Interviewer: How does the starting antibody Fv sit on its target, a RidA family protein from Betaproteobacteria?

Target: MGVVAPGSRLVFVAGQGGETEDGRLPPDFSGQARQALANLCVALAAAGAEPADVVKLTVLIVDHDETRLRVLGEALDRVWGAAMKPTCTLIPVPRLALDGMLFEVEALAALPA

Starting design: VH: EVQLVESGGGLIQPGGSLRLSCAASGFTLSNLFMSWVRQAPGKGLEWVSVIYNDVFDKYADSVKGRFTISRDNSKNTLYLQMSSLRAEDTAVYYCARLSARDPSYWGQGTMVTVSS VL: DIQMTQSPFTLSASVGDRVTITCRASQSIRKSLNWYQQKPGKAPKLLIYAADKLQSGVPSRFSGSESGTDFTLTISSLQPEDFATYYCQQLRLLPYTFGQGTKVEIK

A model of the two together, with the target as the first chain:
């Protein structure tokens, strides 16, 4: 459960795909998941936030299965380690916005006033 | 109780390489943004680099391509690998946890002098 | 990059004076600004974070405020231990740039 204090500033981070800085997508699911979470970290830093400030994740996965669930868990572990992970909803989807996209993550973070 | 201790500074010729270390105690480096900040003699502070876990790192333009930040969680140690050193890299290098929310922690600094 | 322009570069003051130091950001940084104090041979010490929040253990004579992109550090009654160099730093966007510093000297 995520609870925000009164007066908190909410940060809504748009869905991050696995594009590298040059705009290419890794060909495999694991590469896209890792890159999407790195892109999320960049977006959080730009808002003055850190992964510890995230209260909610929504993850969209093309062709979801339990192998991809394990890959997601490993990618989240790289960001949050042993700390409590944010609340997270995983939504299997038929496809994402662009051909070749396999993974997208959006986040809600809370900063103090 | 919280302590950051830098080491590895010294005198080096232009073009040389040097690795700085920052040993942390009283807290763990994991899940924290950790930075290097430098200060040339008589000058102001300059942010150099940041790392978060094995996920994210960034560099000031003045050091991109020459410096690499890294960490070893088993040793609770942050590193800065410097190469192609120039006279303008002469500075005290500080290891720091920079945050707008949590206490900031700074090491004592280690001096790097790049001179012929 | 966000440029932080700090003024004055040097300030002469007497014990008991009210001292004001200003930083201007080149674009909006909201409240993502820290103030540091640095004495010779020492690492910087955090005074103010989030533009106006006093760090634990810092005397209440220190305060911070902002108006738009202008940020102010105020020392209400200067003490002998406050002669030092002061820096602002923005934490909104990488690279996390510093102001050039303000040296507060004995008049």

Designer: With each chain numbered sequentially, heavy-chain Asn31, Tyr52 and Asn53 hydrogen-bond to the target backbone across Arg78 to Trp80. Heavy-chain Phe33 rests against target Glu50 and Pro51, while heavy-chain Val55 and Phe56 cover helical surface including Ala38, Cys41 and Val42. Heavy-chain Asp54, Lys58, Arg97 and Arg101 form salt bridges with target Arg78, Glu21, Glu50 and Asp53, respectively. Light-chain Leu93 meets target Ala46. Every structure and binding verdict here is computed, not measured.

Interviewer: The first step is light-chain p.Arg92Leu, replacing an arginine near the like-charged target Arg9. How does it affect the bound state?

Designer: The bound state is predicted to be destabilised. Leucine lies against target Ala46 and Ala47, so the contacts alone don't explain the loss. The start remains the parent sequence, the best design so far.

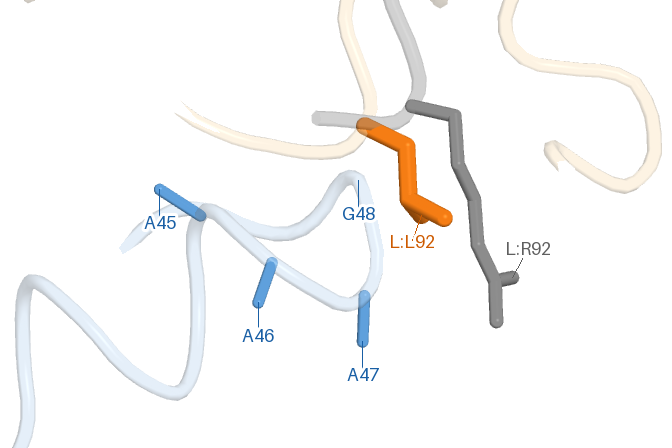
Light-chain p.Arg92Leu beside target Ala45 to Gly48, with the old side chain gray, the new one orange and target residues blue. Dashes in these pictures mark polar contacts in a single prediction; the text goes by what most predictions agree on, which may be fewer bonds.

Interviewer: Heavy-chain p.Ser99Gly removes a side chain that grazes target Glu50. Improvement or regression?

Designer: A predicted regression. Glycine makes no lasting contact, and heavy-chain Asn31 and Arg101 lose their packing against target Trp80 and Asp53. Added flexibility may unsettle CDR-H3.

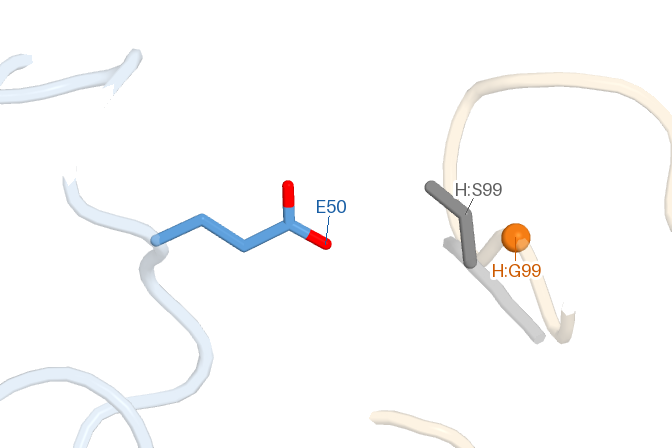
Heavy-chain p.Ser99Gly beside target Glu50.

Interviewer: Light-chain p.Arg92Val also removes the charge near target Arg9. Is it a tighter or looser binder than the parent sequence?

Designer: Neither; predicted affinity is about the same, and the edit isn't kept. Valine touches target Ala46, while target Glu50 gains a hydrogen bond from heavy-chain Ser99 and packing from heavy-chain Arg101. Relieving that charge pairing apparently offers little net benefit.

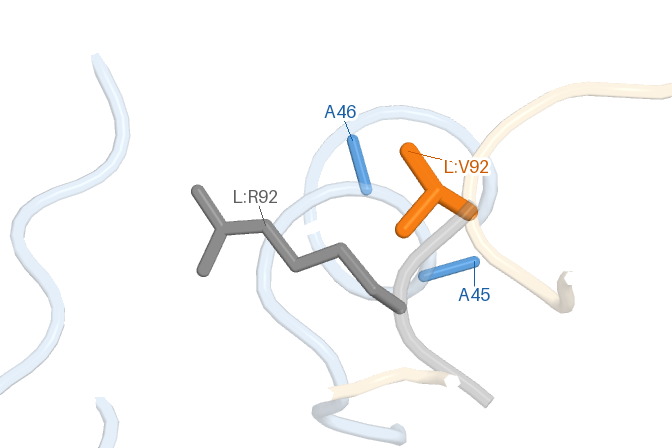
Light-chain p.Arg92Val beside target Ala45 and Ala46.

Interviewer: Light-chain p.Tyr96Glu replaces a ring that only brushes target Ala45. What happens to the bound state?

Designer: It is strongly destabilised in the prediction, with no reliable placement of the binder. The tyrosine may support the neighbouring loops, or a charge may be costly beside this nonpolar surface.

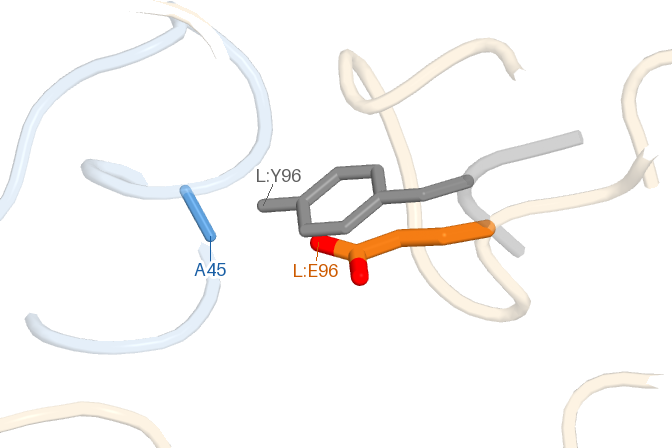
Light-chain p.Tyr96Glu beside target Ala45.

Interviewer: Heavy-chain p.Asn31Ile changes the CDR-H1 residue that leans on target Trp80 and hydrogen-bonds to its backbone. Does binding improve or regress?

Designer: It is predicted to regress. Isoleucine finds no stable contact, and heavy-chain Asn53 loses its hydrogen bond to target Val79. A hydrocarbon side chain cannot replace the amide's hydrogen bonding, which probably positions this edge of the interface.

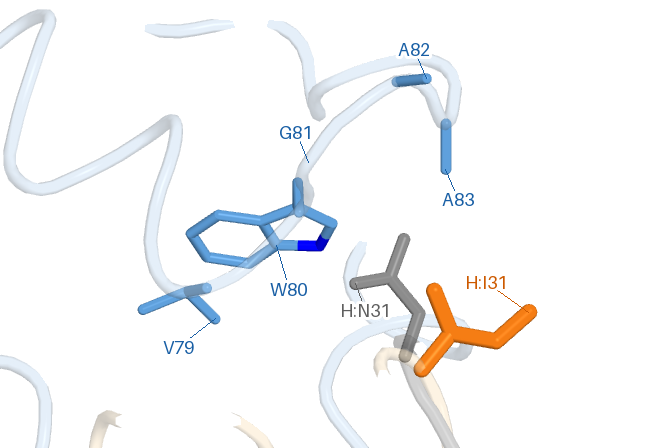
Heavy-chain p.Asn31Ile beside target Val79 to Ala83.

Interviewer: Next is heavy-chain p.Phe33His/p.Val55Leu/p.Arg101His. On the target, the phenylalanine touches Glu50 and Pro51, the valine Ala38, Arg78 and Val79, and the arginine Asp53 and Pro112. Tighter or looser?

Designer: Far looser by prediction, and the pose is too uncertain to read contacts from. Mostly neutral histidine would be a poor substitute in the salt bridge to target Asp53, but any of the edits could contribute.

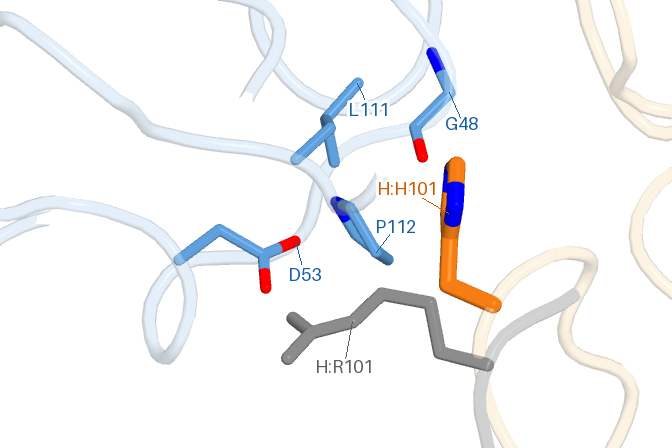
Heavy-chain p.Arg101His, laid onto the parent sequence's pose, with target Gly48, Asp53, Leu111 and Pro112.

Interviewer: Light-chain p.Arg92Trp puts a large ring in place of the arginine near target Arg9. How would you characterise its impact on the bound state?

Designer: The modelled complex is destabilised. Tryptophan meets target Ala46, and the heavy chain gains contacts with target Ala38, Cys41 and Gly48. However, heavy-chain Phe33 leaves target Glu50 and Pro51, and heavy-chain Asn31 stops packing against target Trp80. Accommodating the ring may cost more than it returns.

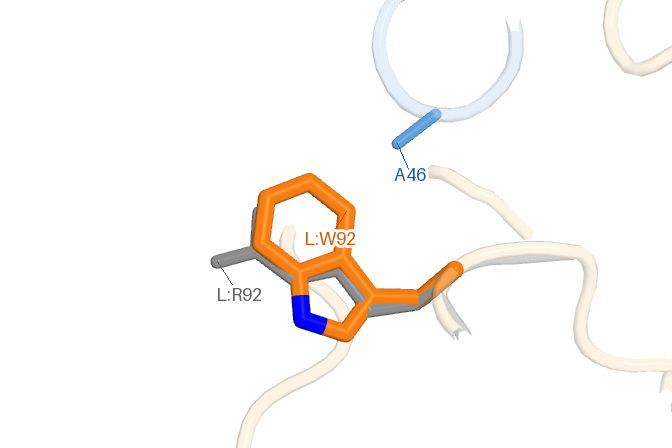
Light-chain p.Arg92Trp beside target Ala46, with the old binder laid onto the new pose.

Interviewer: Now heavy-chain p.Val55Met/p.Leu98Lys accompanies light-chain p.Arg92Trp. The valine sits against target Ala38, Arg78 and Val79, the leucine skims Glu50, and the arginine lies near Arg9. Improvement or regression?

Designer: A computed regression. The pose shifts, with methionine also reaching target Arg34 and Leu37, lysine grazing Ala45 and tryptophan touching Ala46. Hydrogen bonds form to target Arg34 and Glu50, but heavy-chain Arg97 loses its salt bridge and heavy-chain Asn31 its packing. Those losses may outweigh the gains, though no single edit can be blamed.

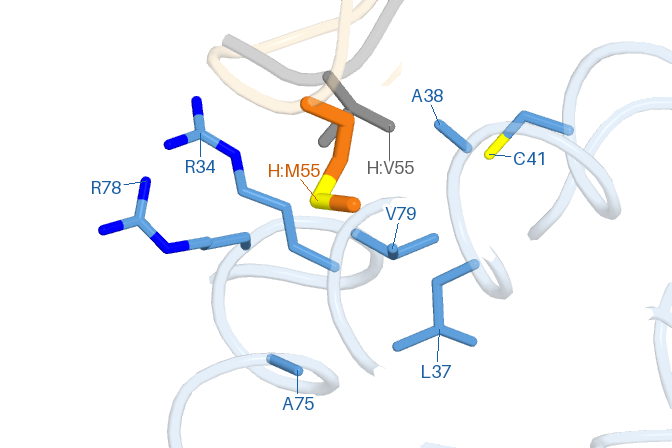
Heavy-chain p.Val55Met among target Arg34, Leu37, Ala38, Arg78 and Val79.

Interviewer: Heavy-chain p.Arg97Lys keeps the positive charge at the position paired with target Glu50. Is binding tighter or looser?

Designer: Looser, in the prediction. Lysine holds no consistent target contact. The salt bridge probably depends on arginine's longer reach and broad guanidinium group as well as its charge.

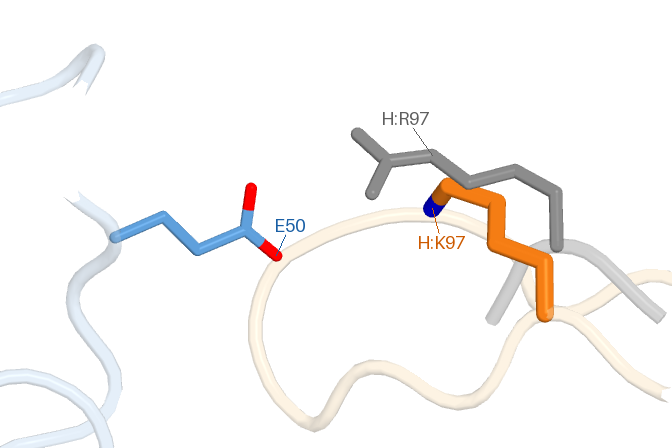
Heavy-chain p.Arg97Lys beside target Glu50.

Interviewer: Heavy-chain p.Phe56Glu/p.Arg101Val comes with light-chain p.Leu91Asn. The phenylalanine covers target Cys41 and Val42, the arginine meets Asp53 and Pro112, and the leucine just reaches Gly48. How does the bound state respond?

Designer: It is predicted to be greatly destabilised, with no dependable pose. Putting a charge on a nonpolar patch and removing a salt bridge are both plausible causes, but this step cannot separate the edits.

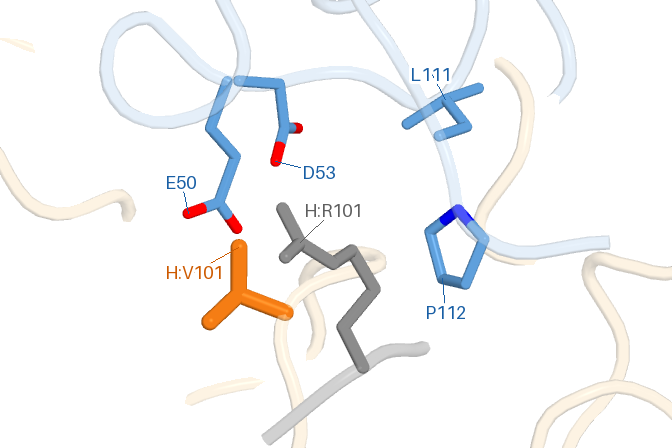
Heavy-chain p.Arg101Val, laid onto the parent sequence's pose, with target Glu50, Asp53, Leu111 and Pro112.

Interviewer: Heavy-chain p.Phe56Leu alone replaces that CDR-H2 ring over target Cys41 and Val42. Is it an improvement or a regression?

Designer: A predicted improvement, and it enters the parent sequence. Leucine retains only the Val42 contact, and light-chain Arg30 no longer sits near the like-charged target Arg9. A smaller hydrophobic side chain may fit the helix more comfortably, even while touching less of it.

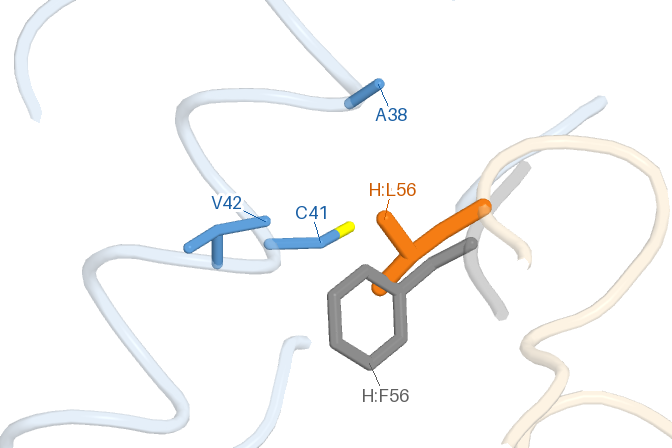
Heavy-chain p.Phe56Leu beside target Ala38, Cys41 and Val42.

Interviewer: On this new parent sequence, light-chain p.Tyr96Glu again replaces the tyrosine brushing target Ala45. Tighter or looser?

Designer: Much looser, as modelled, and again the binder cannot be placed with confidence. The same result in both backgrounds suggests that this position needs the ring, tolerates a negative charge poorly, or both.

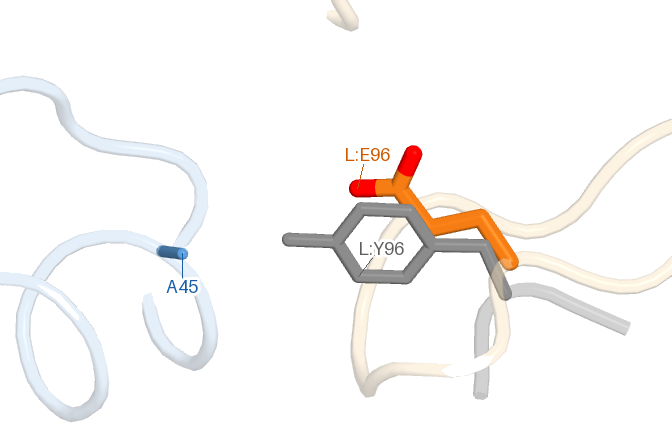
Light-chain p.Tyr96Glu with target Ala45 drawn alongside.

Interviewer: Light-chain p.Ser32Leu changes a CDR-L1 serine in faint contact with target Gly48. What does that do to the bound state?

Designer: It is strongly stabilised in the prediction, and the edit is carried forward. Leucine settles against target Ala46 and Gly48. Such small residues leave accessible surface at the helix end, which a longer nonpolar side chain probably covers better than serine can.

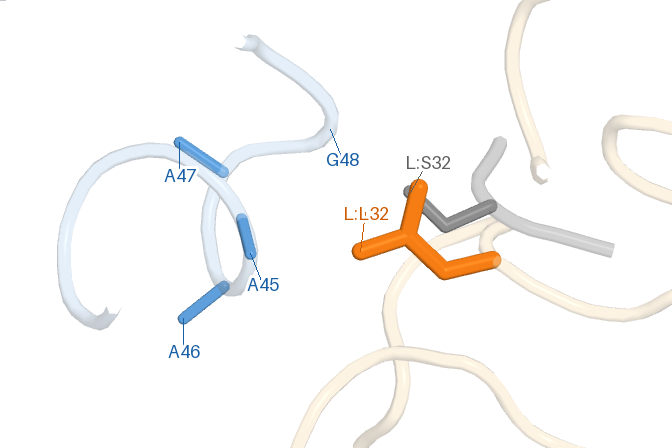
Light-chain p.Ser32Leu beside target Ala45 to Gly48.

Interviewer: Heavy-chain p.Lys58Leu/p.Ser99Thr comes with light-chain p.Leu94Phe. The lysine pairs with target Glu21, the serine grazes Glu50, and the light-chain leucine has no regular partner. Does binding improve or regress?

Designer: It is computed to improve, so all three join the parent sequence. Heavy-chain Leu58 has no persistent contact, heavy-chain Thr99 still grazes target Glu50, and light-chain Phe94 brushes target Ala45. Heavy-chain Phe33 gains packing against target Cys41, while the salt bridges to target Glu21 and Arg78 disappear. Those bridges seem dispensable here, but the contacts don't clearly explain the gain or single out an edit.

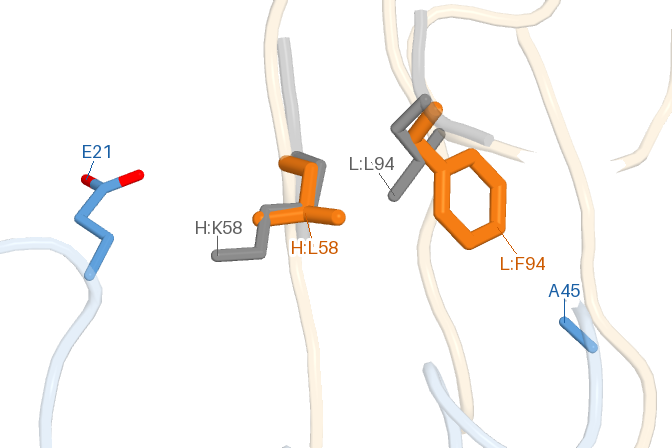
Heavy-chain p.Lys58Leu and light-chain p.Leu94Phe with target Glu21 and Ala45.

Interviewer: Heavy-chain p.Leu56Phe comes with light-chain p.Arg92Leu/p.Tyr96His. The leucine touches target Val42, the arginine now rests on Ala46, and the tyrosine skims Ala45. Tighter or looser than the parent sequence?

Designer: Predicted to be looser, so none is kept. Phenylalanine covers target Ala38, Cys41 and Val42, leucine keeps Ala46, and histidine makes no sustained contact. Heavy-chain Phe33 also gains target Ala45, and heavy-chain Arg101 a salt bridge to target Glu50. These additions don't explain the decline, although it agrees with the earlier single-edit preferences for heavy-chain Leu56 and light-chain Arg92.

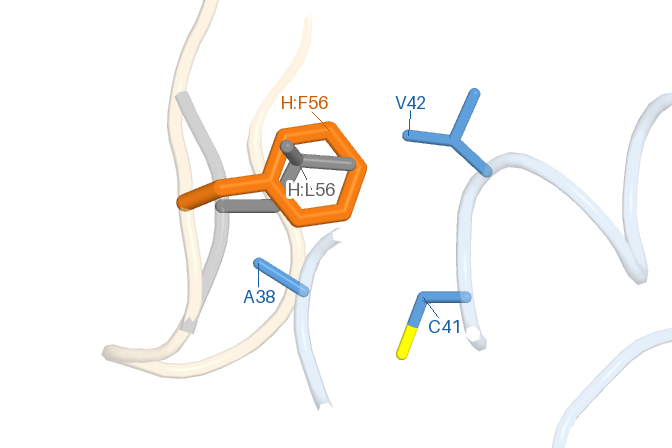
Heavy-chain p.Leu56Phe beside target Ala38, Cys41 and Val42.

Interviewer: Which design is best overall?

Designer: The one carrying heavy-chain p.Phe56Leu/p.Lys58Leu/p.Ser99Thr and light-chain p.Ser32Leu/p.Leu94Phe. Its predicted binding is far better than the start's, and its interface is modelled with confidence.

Final design: VH: EVQLVESGGGLIQPGGSLRLSCAASGFTLSNLFMSWVRQAPGKGLEWVSVIYNDVLDLYADSVKGRFTISRDNSKNTLYLQMSSLRAEDTAVYYCARLTARDPSYWGQGTMVTVSS VL: DIQMTQSPFTLSASVGDRVTITCRASQSIRKLLNWYQQKPGKAPKLLIYAADKLQSGVPSRFSGSESGTDFTLTISSLQPEDFATYYCQQLRLFPYTFGQGTKVEIK

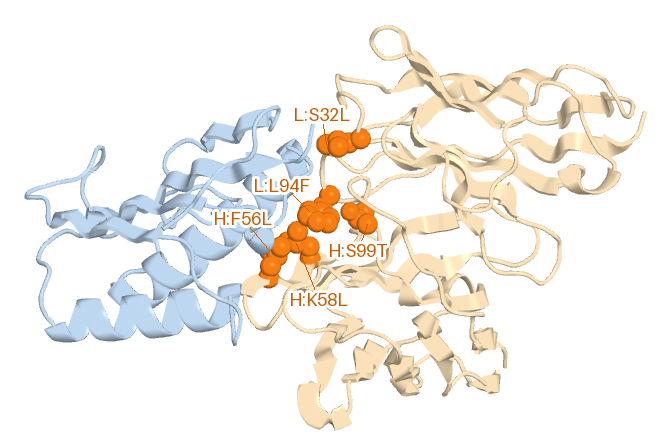
The whole final complex, with the target pale blue, the binder pale orange and side chains that differ from the start as orange spheres.

Interviewer: What does this target want from a binder?

Designer: The predictions favor polar anchors around nonpolar packing. Heavy-chain Asn31, Tyr52 and Asn53 hydrogen-bond to the target backbone from Arg78 to Trp80, and heavy-chain Arg97 and Arg101 pair with target Glu50 and Asp53. The rings of heavy-chain Phe33 and Tyr52 meet target Cys41, while heavy-chain Val55 covers target Ala38 and Val79. Leucine is favored at heavy-chain position 56, against target Val42, and especially at light-chain position 32, against target Gly48.

They disfavor isoleucine at heavy-chain 31, lysine at heavy-chain 97, glycine at heavy-chain 99 and, strongly, glutamate at light-chain 96. At light-chain 92, arginine or valine fares better than leucine or tryptophan. Extra contacts alone are a poor guide: the predictions favor added packing that leaves the backbone hydrogen bonds and both CDR-H3 salt bridges intact.